# Designing a minibinder for a bacterial 2Fe-2S ferredoxin

The target is a bacterial 2Fe-2S ferredoxin.

Target sequence: MPKITFANWGVTVEVKPGTSILDAAEQAEAQGVKMGHVCGGVCACSTCHCYVKVGFDSLEEASDREEDILDKAFDVKPMSRLGCQAEVGNKDLVVEVSEESLQAWYDEHPEERRAAEARGER

Starting minibinder, 78 residues: GREMRRVMKRLEERFGHKASIRLRIVMKYAFRERMSDEEALLELIKFLDKVGKIRIEEVSEEDRELLRELVIVYYRAN

Structure prediction before any mutation:
Amino acid sequence: MPKITFANWGVTVEVKPGTSILDAAEQAEAQGVKMGHVCGGVCACSTCHCYVKVGFDSLEEASDREEDILDKAFDVKPMSRLGCQAEVGNKDLVVEVSEESLQAWYDEHPEERRAAEARGER
Amino acid sequence: GREMRRVMKRLEERFGHKASIRLRIVMKYAFRERMSDEEALLELIKFLDKVGKIRIEEVSEEDRELLRELVIVYYRAN
Repeated sequence: MPKITFANWGVTVEVKPGTSILDAAEQAEAQGVKMGHVCGGVCACSTCHCYVKVGFDSLEEASDREEDILDKAFDVKPMSRLGCQAEVGNKDLVVEVSEESLQAWYDEHPEERRAAEARGER
Repeated sequence: GREMRRVMKRLEERFGHKASIRLRIVMKYAFRERMSDEEALLELIKFLDKVGKIRIEEVSEEDRELLRELVIVYYRAN
């Protein structure tokens, strides 16, 4: 089974082919993985914006809709994808969750934000 | 502008629609990072090599000039 490593936290999760990066992040929430998804994963926002540092070219190419959304994303990079649209194939991925996505996650989890602020992490 | 549309059409004809669309994101990144024309050209070449559209060791002069034209047109407009 392909592995997805979330580089921000050094967390690795094994998932079935066809699993989105967002679904994988949600499976790894208990291990500390945080990925925003304000629109609920329907390709209508950039809050699942991530960088696929390893395995980018193993993914199906982004749709025009995804590209339009990425063009407006904060701090876009050549390996930028929307985590809800990028589905793992048969190759391992290394993914970095964008700061935009982290902020969106904390916006949805105010208690976790306050805890992180108390620790000096946010 | 007209010049950008012309370059993008040539890029689409050479590298395909999806790769050509992504090259604008690569340019946005290169511009944000304050890359020189030659550094930006290298970023375009590296991306196209990564996704299998060219081989970095065998970039033709025609492809290099087309990609350099994208850099020039993008930087002039931004």

Every structure and every verdict on binding here comes from a computed prediction, not a measurement.

## Helix 2 and the target's acidic residues

Round 1 makes three changes in the binder's second helix: p.His17Lys, p.Lys18Ile and p.Arg32Gln. His17 hydrogen-bonds to target Asp64, Lys18 rests against target Glu61, and Arg32 forms a salt bridge with target Asp75 and a hydrogen bond to the backbone of target Val76.

Predicted affinity falls sharply, and the binder can no longer be placed reliably on the target. Disturbing polar contacts at both ends of the helix may be the cause, but no single change can be blamed.

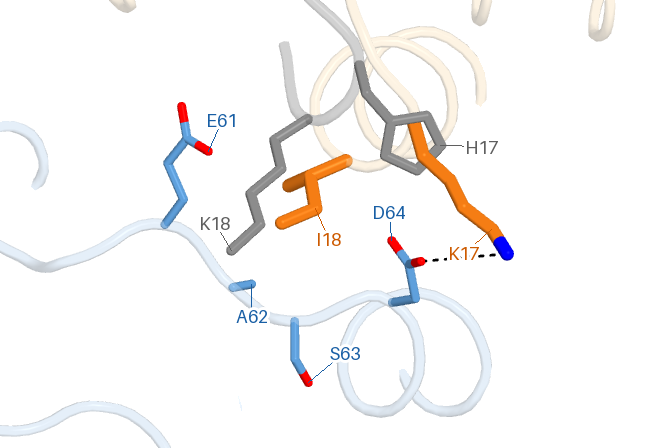
The p.Lys18Ile and p.His17Lys changes near target Glu61 and Asp64, with old side chains in gray, new ones in orange and target residues in blue. In every panel, a dashed line is a polar contact in that particular model; the description keeps to bonds found in a majority of the models.

Round 2 returns to the starting design with p.Arg32Phe and, in helix 3, p.Lys50Gly. Both old residues form salt bridges, Arg32 with target Asp75 and Lys50 with target Asp57.

The result is a fall in predicted affinity. Phe32 finds no lasting partner and Gly50 only grazes Asp57, although binder Ile25 picks up target Leu70. Neither replacement can pair with a carboxylate, which probably costs more than the added packing returns.

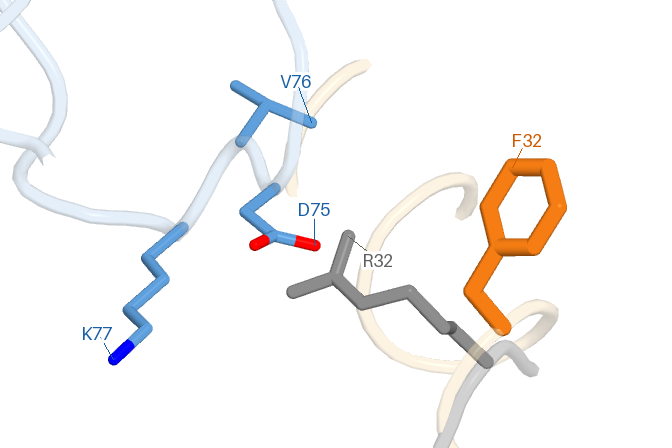
The p.Arg32Phe change beside target Asp75, Val76 and Lys77.

## Around target Phe56 and the Asp75 to Met79 loop

Round 3 pairs p.Phe47Tyr with p.Tyr75Phe. Binder Phe47, in helix 3, lies against target Phe56, while binder Tyr75, in helix 4, has no consistent contact with the target.

Predicted affinity drops steeply, leaving no trustworthy model of the complex. Position 47 is the likelier culprit because it sits in the interface, though this pair alone cannot show that.

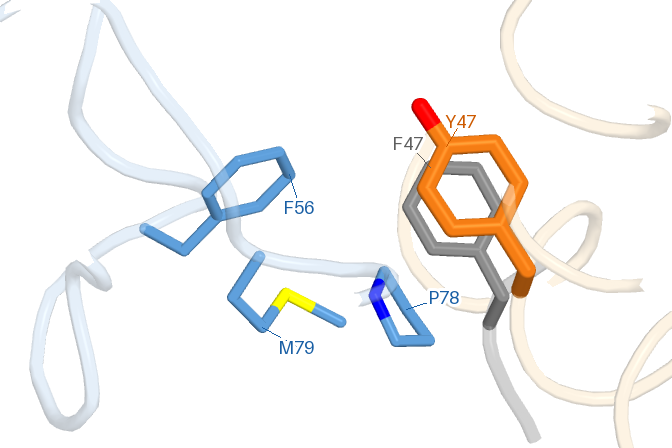
The p.Phe47Tyr change with target Phe56, Pro78 and Met79.

Round 4 tries p.Phe47Tyr by itself, adding a hydroxyl to the ring that meets target Phe56.

That is enough for a large fall in predicted affinity, again without a dependable bound arrangement. The nearby target residues Phe56, Pro78 and Met79 are nonpolar, so the hydroxyl may be crowded, or buried without a hydrogen-bond partner. Even a substitution that looks conservative can be costly in such surroundings.

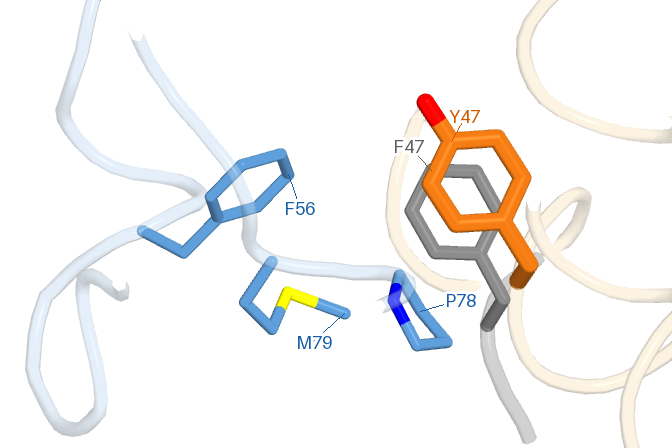
The lone p.Phe47Tyr change near target Phe56, Pro78 and Met79.

Round 5 combines p.Arg32Asn and p.Lys50Val, replacing the residues that pair with target Asp75 and Asp57.

Predicted affinity falls below that of the starting design. Val50 settles against target Met79, but Asn32 holds no steady contact. Asparagine is polar, yet it probably lacks the reach, as well as the charge, to stand in for arginine.

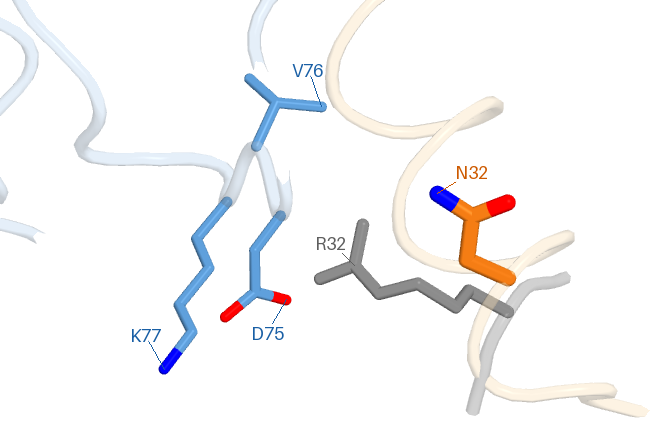
The p.Arg32Asn change next to target Asp75, Val76 and Lys77.

Round 6 brings together p.His17Lys, p.Tyr29Ile and p.Arg32Gln. His17 and Arg32 engage target Asp64 and Asp75, respectively, and the ring of Tyr29 lies across target Lys77 and Pro78.

A steep fall in predicted affinity follows, and the binder's position becomes too uncertain to read contacts from. The changes at 17 and 32 also appear in round 1, which casts suspicion on them without clearing Ile29.

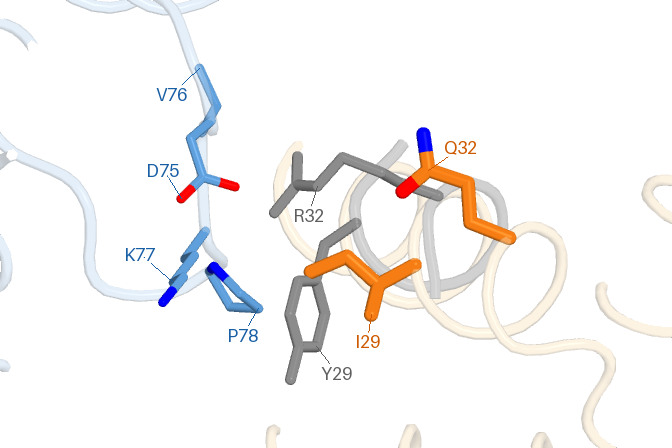
The p.Tyr29Ile and p.Arg32Gln changes along target Asp75 to Pro78.

Round 7 makes two changes in helix 3, p.Asp37Asn and p.Phe47Tyr. Asp37 has no regular partner on the target, whereas Phe47 touches target Phe56.

Predicted affinity falls a long way, and no convincing complex emerges. Tyr47 does this alone, so the round says little about Asn37 except that it offers no rescue.

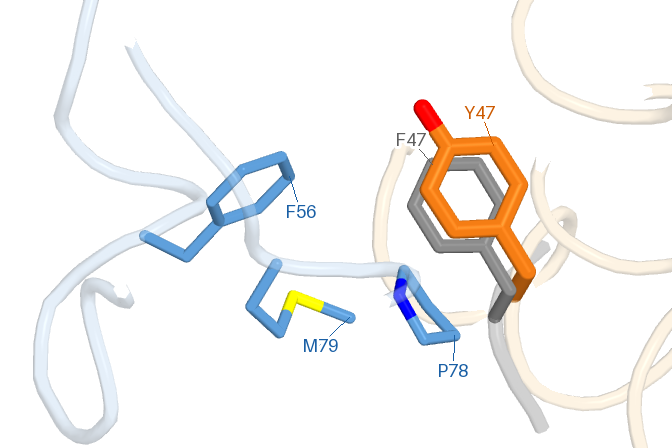
Target Phe56, Pro78 and Met79 around the p.Phe47Tyr change.

Round 8 couples p.Leu11Ala with p.Phe47Tyr. Leu11, in helix 1, makes no sustained target contact, and Phe47 is the partner of target Phe56.

Once more the loss in predicted affinity is large and the binding geometry unresolved. Trimming a side chain elsewhere in the binder apparently does not help it accommodate the hydroxyl.

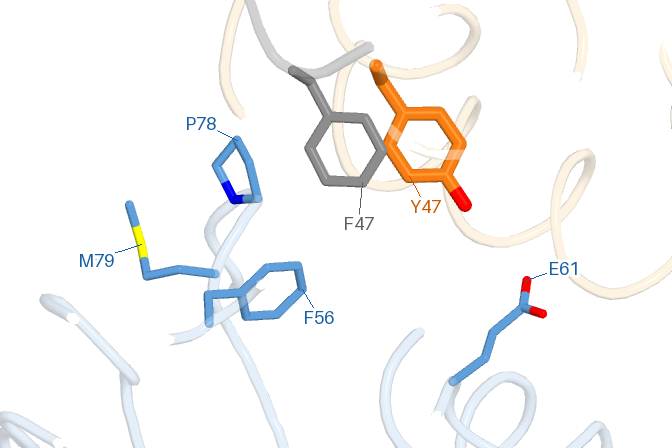
The p.Phe47Tyr change with target Phe56, Glu61, Pro78 and Met79.

Round 9 tests p.Lys50Val alone, at the lysine that forms a salt bridge with target Asp57.

Predicted affinity holds about steady, and the starting design remains the current lead. Val50 leans on target Met79 and binder Ile25 gains target Leu70, so nonpolar packing may offset the missing charge pair. This also points to p.Arg32Asn as the source of the loss in round 5.

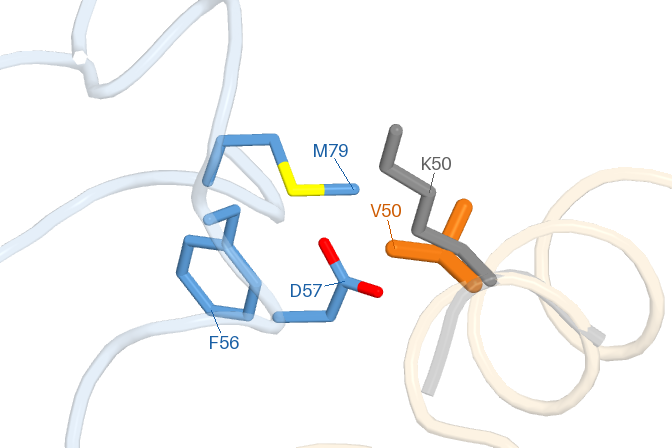
The p.Lys50Val change among target Phe56, Asp57 and Met79.

## The middle of helix 2

Round 10 introduces p.Ile21His, p.Ile25Asn and p.Arg32Tyr. Ile21 sits against target Glu67, Ile25 against target Val76, and Arg32 links to both Asp75 and the Val76 backbone.

Predicted affinity falls heavily, with no reliable placement of the binder. Two nonpolar side chains turn polar just as the arginine disappears, and any of these could contribute.

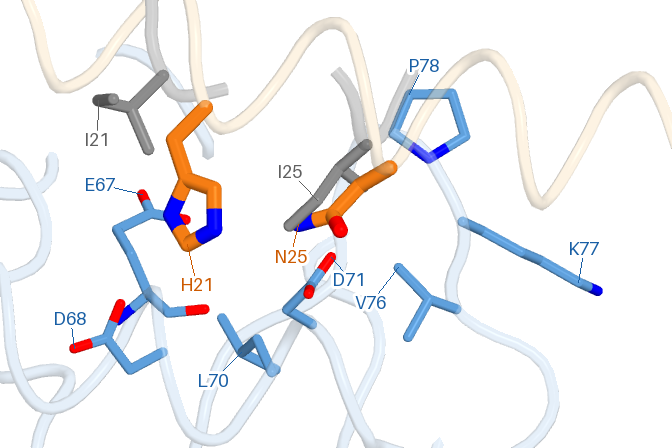
The p.Ile25Asn and p.Ile21His changes facing target Glu67, Leu70, Asp71 and Val76.

Round 11 combines p.Ile21Leu, p.Asp37Asn and p.Lys50Val. Beforehand, Ile21 touches target Glu67, Asp37 has no stable target contact, and Lys50 pairs with target Asp57.

Predicted affinity rises, and this design becomes the current lead with all three changes. Leu21 reaches target Asp64 as well as Glu67, while Asn37 stays unengaged. As in round 9, Val50 meets target Met79 and binder Ile25 gains target Leu70. Since Val50 alone is neutral, leucine's different branching is a plausible source of the gain, though a role for Asn37 or the combination cannot be excluded.

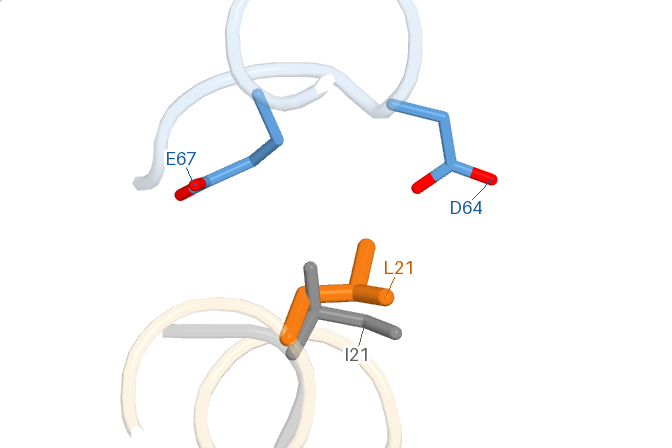
The p.Ile21Leu change beside target Asp64 and Glu67.

Round 12 applies p.Lys18Met, p.Arg22Trp and p.Tyr29Phe. In the current lead, Lys18 touches target Glu61, hydrogen-bonds to the target's Ala62 backbone and pairs with its Asp64. Arg22 forms a salt bridge with target Glu67 and hydrogen bonds to the backbone of target Pro78 and Ser80, despite lying near the target's positive Arg81. Tyr29 covers target Lys77 and Pro78.

Down goes predicted affinity, by a wide margin, and the new contacts cannot be trusted. Tryptophan is unlikely to reproduce the polar network of Arg22, although the other changes may share the blame.

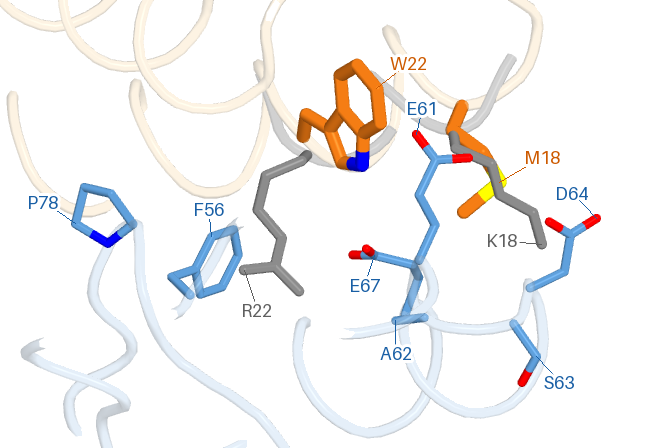
The p.Arg22Trp and p.Lys18Met changes, laid onto the earlier design's pose, near target Glu61, Asp64, Glu67 and Pro78.

Round 13 tries p.Leu21Lys, p.Ile25Phe and p.Tyr29Trp. Leu21 lies against target Asp64 and Glu67, Ile25 against target Leu70 and Val76, and Tyr29 against target Lys77 and Pro78.

Predicted affinity falls, even though new contacts appear. Lys21 forms salt bridges with target Glu61 and Asp64, Phe25 adds target Glu67, and Trp29 hydrogen-bonds to the target's Val76 backbone. Meanwhile, binder His17 leaves Asp64 for Glu61, and binder Lys18 trades the backbone of target Ala62 for those of Asp57 and Leu59. The larger side chains may push the helix into a less favorable position.

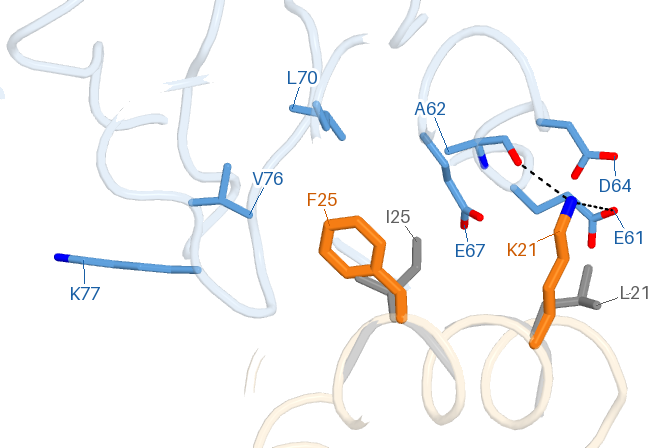
The p.Ile25Phe and p.Leu21Lys changes near target Glu61, Asp64, Glu67, Leu70 and Val76, with the old binder laid onto the new pose.

## Helix 2 and the interface's surroundings

Round 14 makes the single change p.His17Asn. The histidine both hydrogen-bonds to target Asp64 and presses against it.

Predicted affinity falls relative to the current lead. Asn17 keeps the hydrogen bond but loses the packing, which suggests that the histidine ring contributes through its shape as well as its polarity.

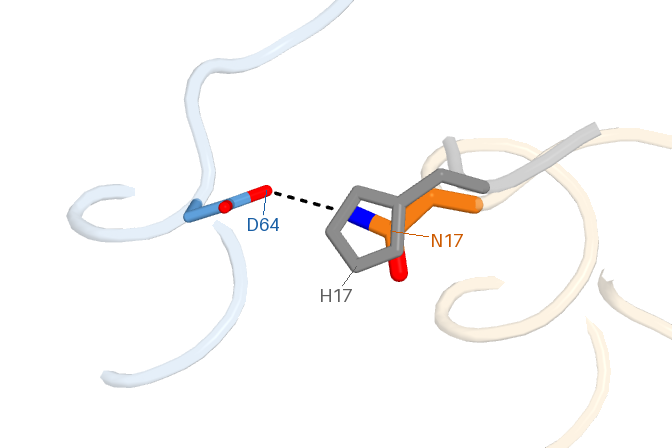
The p.His17Asn change at target Asp64.

Round 15 pairs p.Arg6Glu with p.Ile25Leu. Arg6, in helix 1, has no persistent target contact, while Ile25 nestles against target Leu70 and Val76.

This time predicted affinity rises, and both changes join the current lead. Leu25 touches the same two residues and Glu6 gains no partner, so the contacts do not explain the improvement. Leucine may fit the patch better, or the charge reversal may act indirectly.

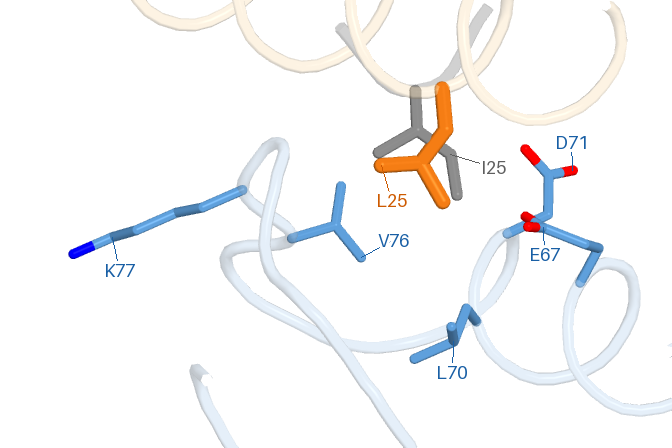
The p.Ile25Leu change with target Glu67, Leu70, Asp71 and Val76.

Round 16 replaces two arginines through p.Arg22Glu and p.Arg32Met. Arg22 ties target Glu67 to the backbone of target Pro78 and Ser80. Arg32 now rests on target Asp75 and hydrogen-bonds to the target's Val76 backbone.

The fall in predicted affinity is large, and no credible bound structure remains. Glu22 would bring a negative charge up to Glu67, and methionine cannot donate the side-chain hydrogen bond that Arg32 does, so both changes plausibly hurt.

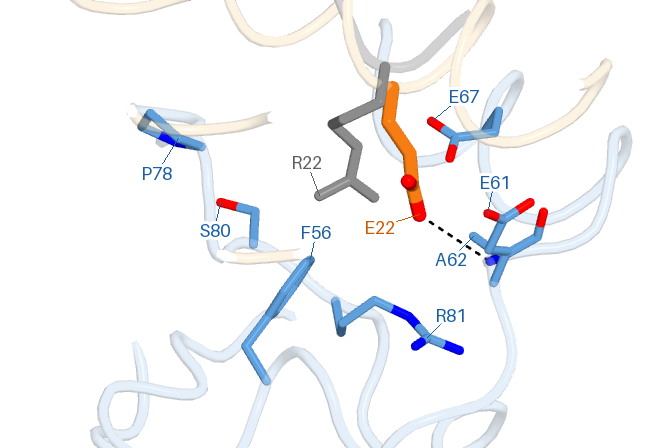
The p.Arg22Glu change near target Glu67, Pro78, Ser80 and Arg81.

Round 17 tries p.Gly1Asp at the binder's N-terminus, where the glycine has no settled contact with the target.

Predicted affinity rises, and the change is kept. Asp1 does not engage the target either, so the contacts offer no explanation.

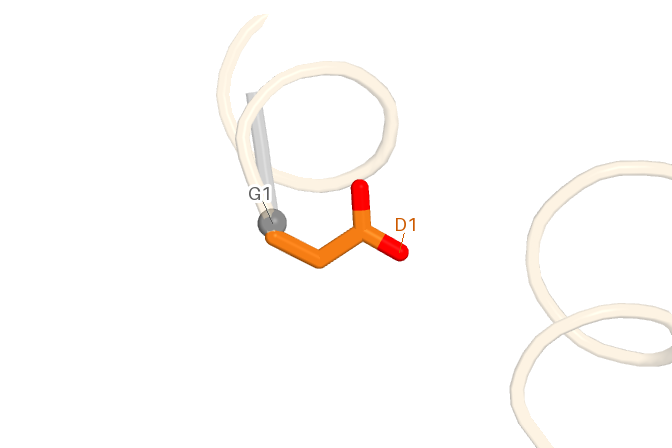
The p.Gly1Asp change, with no target residue close enough to draw.

## The interface as a whole

The best design is the one from round 17, which carries p.Gly1Asp, p.Arg6Glu, p.Ile21Leu, p.Ile25Leu, p.Asp37Asn and p.Lys50Val. Its predicted affinity is far above that of the starting design, and its interface is modelled with confidence.

Final sequence: DREMREVMKRLEERFGHKASLRLRLVMKYAFRERMSNEEALLELIKFLDVVGKIRIEEVSEEDRELLRELVIVYYRAN

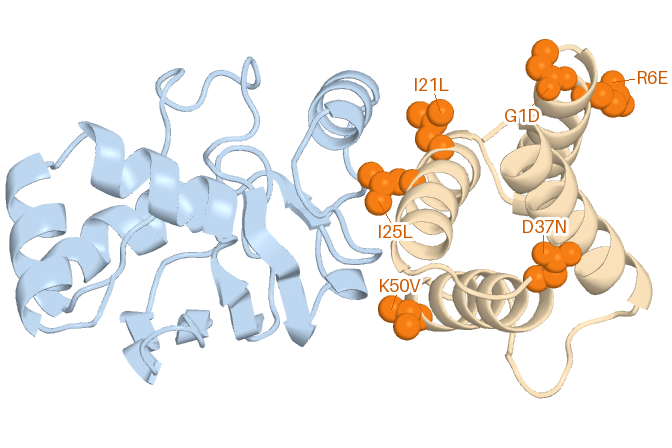
The whole final complex, with the target in pale blue, the binder in pale orange and side chains that differ from the start as orange spheres.

The predictions favor a binder whose helix 2 meets the target's acidic residues with positive or hydrogen-bonding side chains: His17 at target Asp64, Arg22 at target Glu67 and Arg32 at target Asp75. Both arginines also bond to the target's backbone, and every design lacking either fares worse, though neither is ever changed alone. Binder Lys28 pairs with target Asp71 in the final model but is untested.

Between these polar contacts, the predictions favor medium-sized nonpolar side chains, with leucine at binder positions 21 and 25 and Tyr29 retained over target Lys77 and Pro78. On helix 3, Phe47 and Val51 cover target Phe56, while position 50 tolerates either lysine or valine. The changes at binder positions 1, 6 and 37 offer no contact-based rule.

The clearest things to avoid, by these predictions, are tyrosine at binder position 47 and asparagine at 17. Combinations that remove Arg22 or Arg32, or put polar or bulky residues at 21 and 25, also lower predicted affinity, even when the model shows new contacts.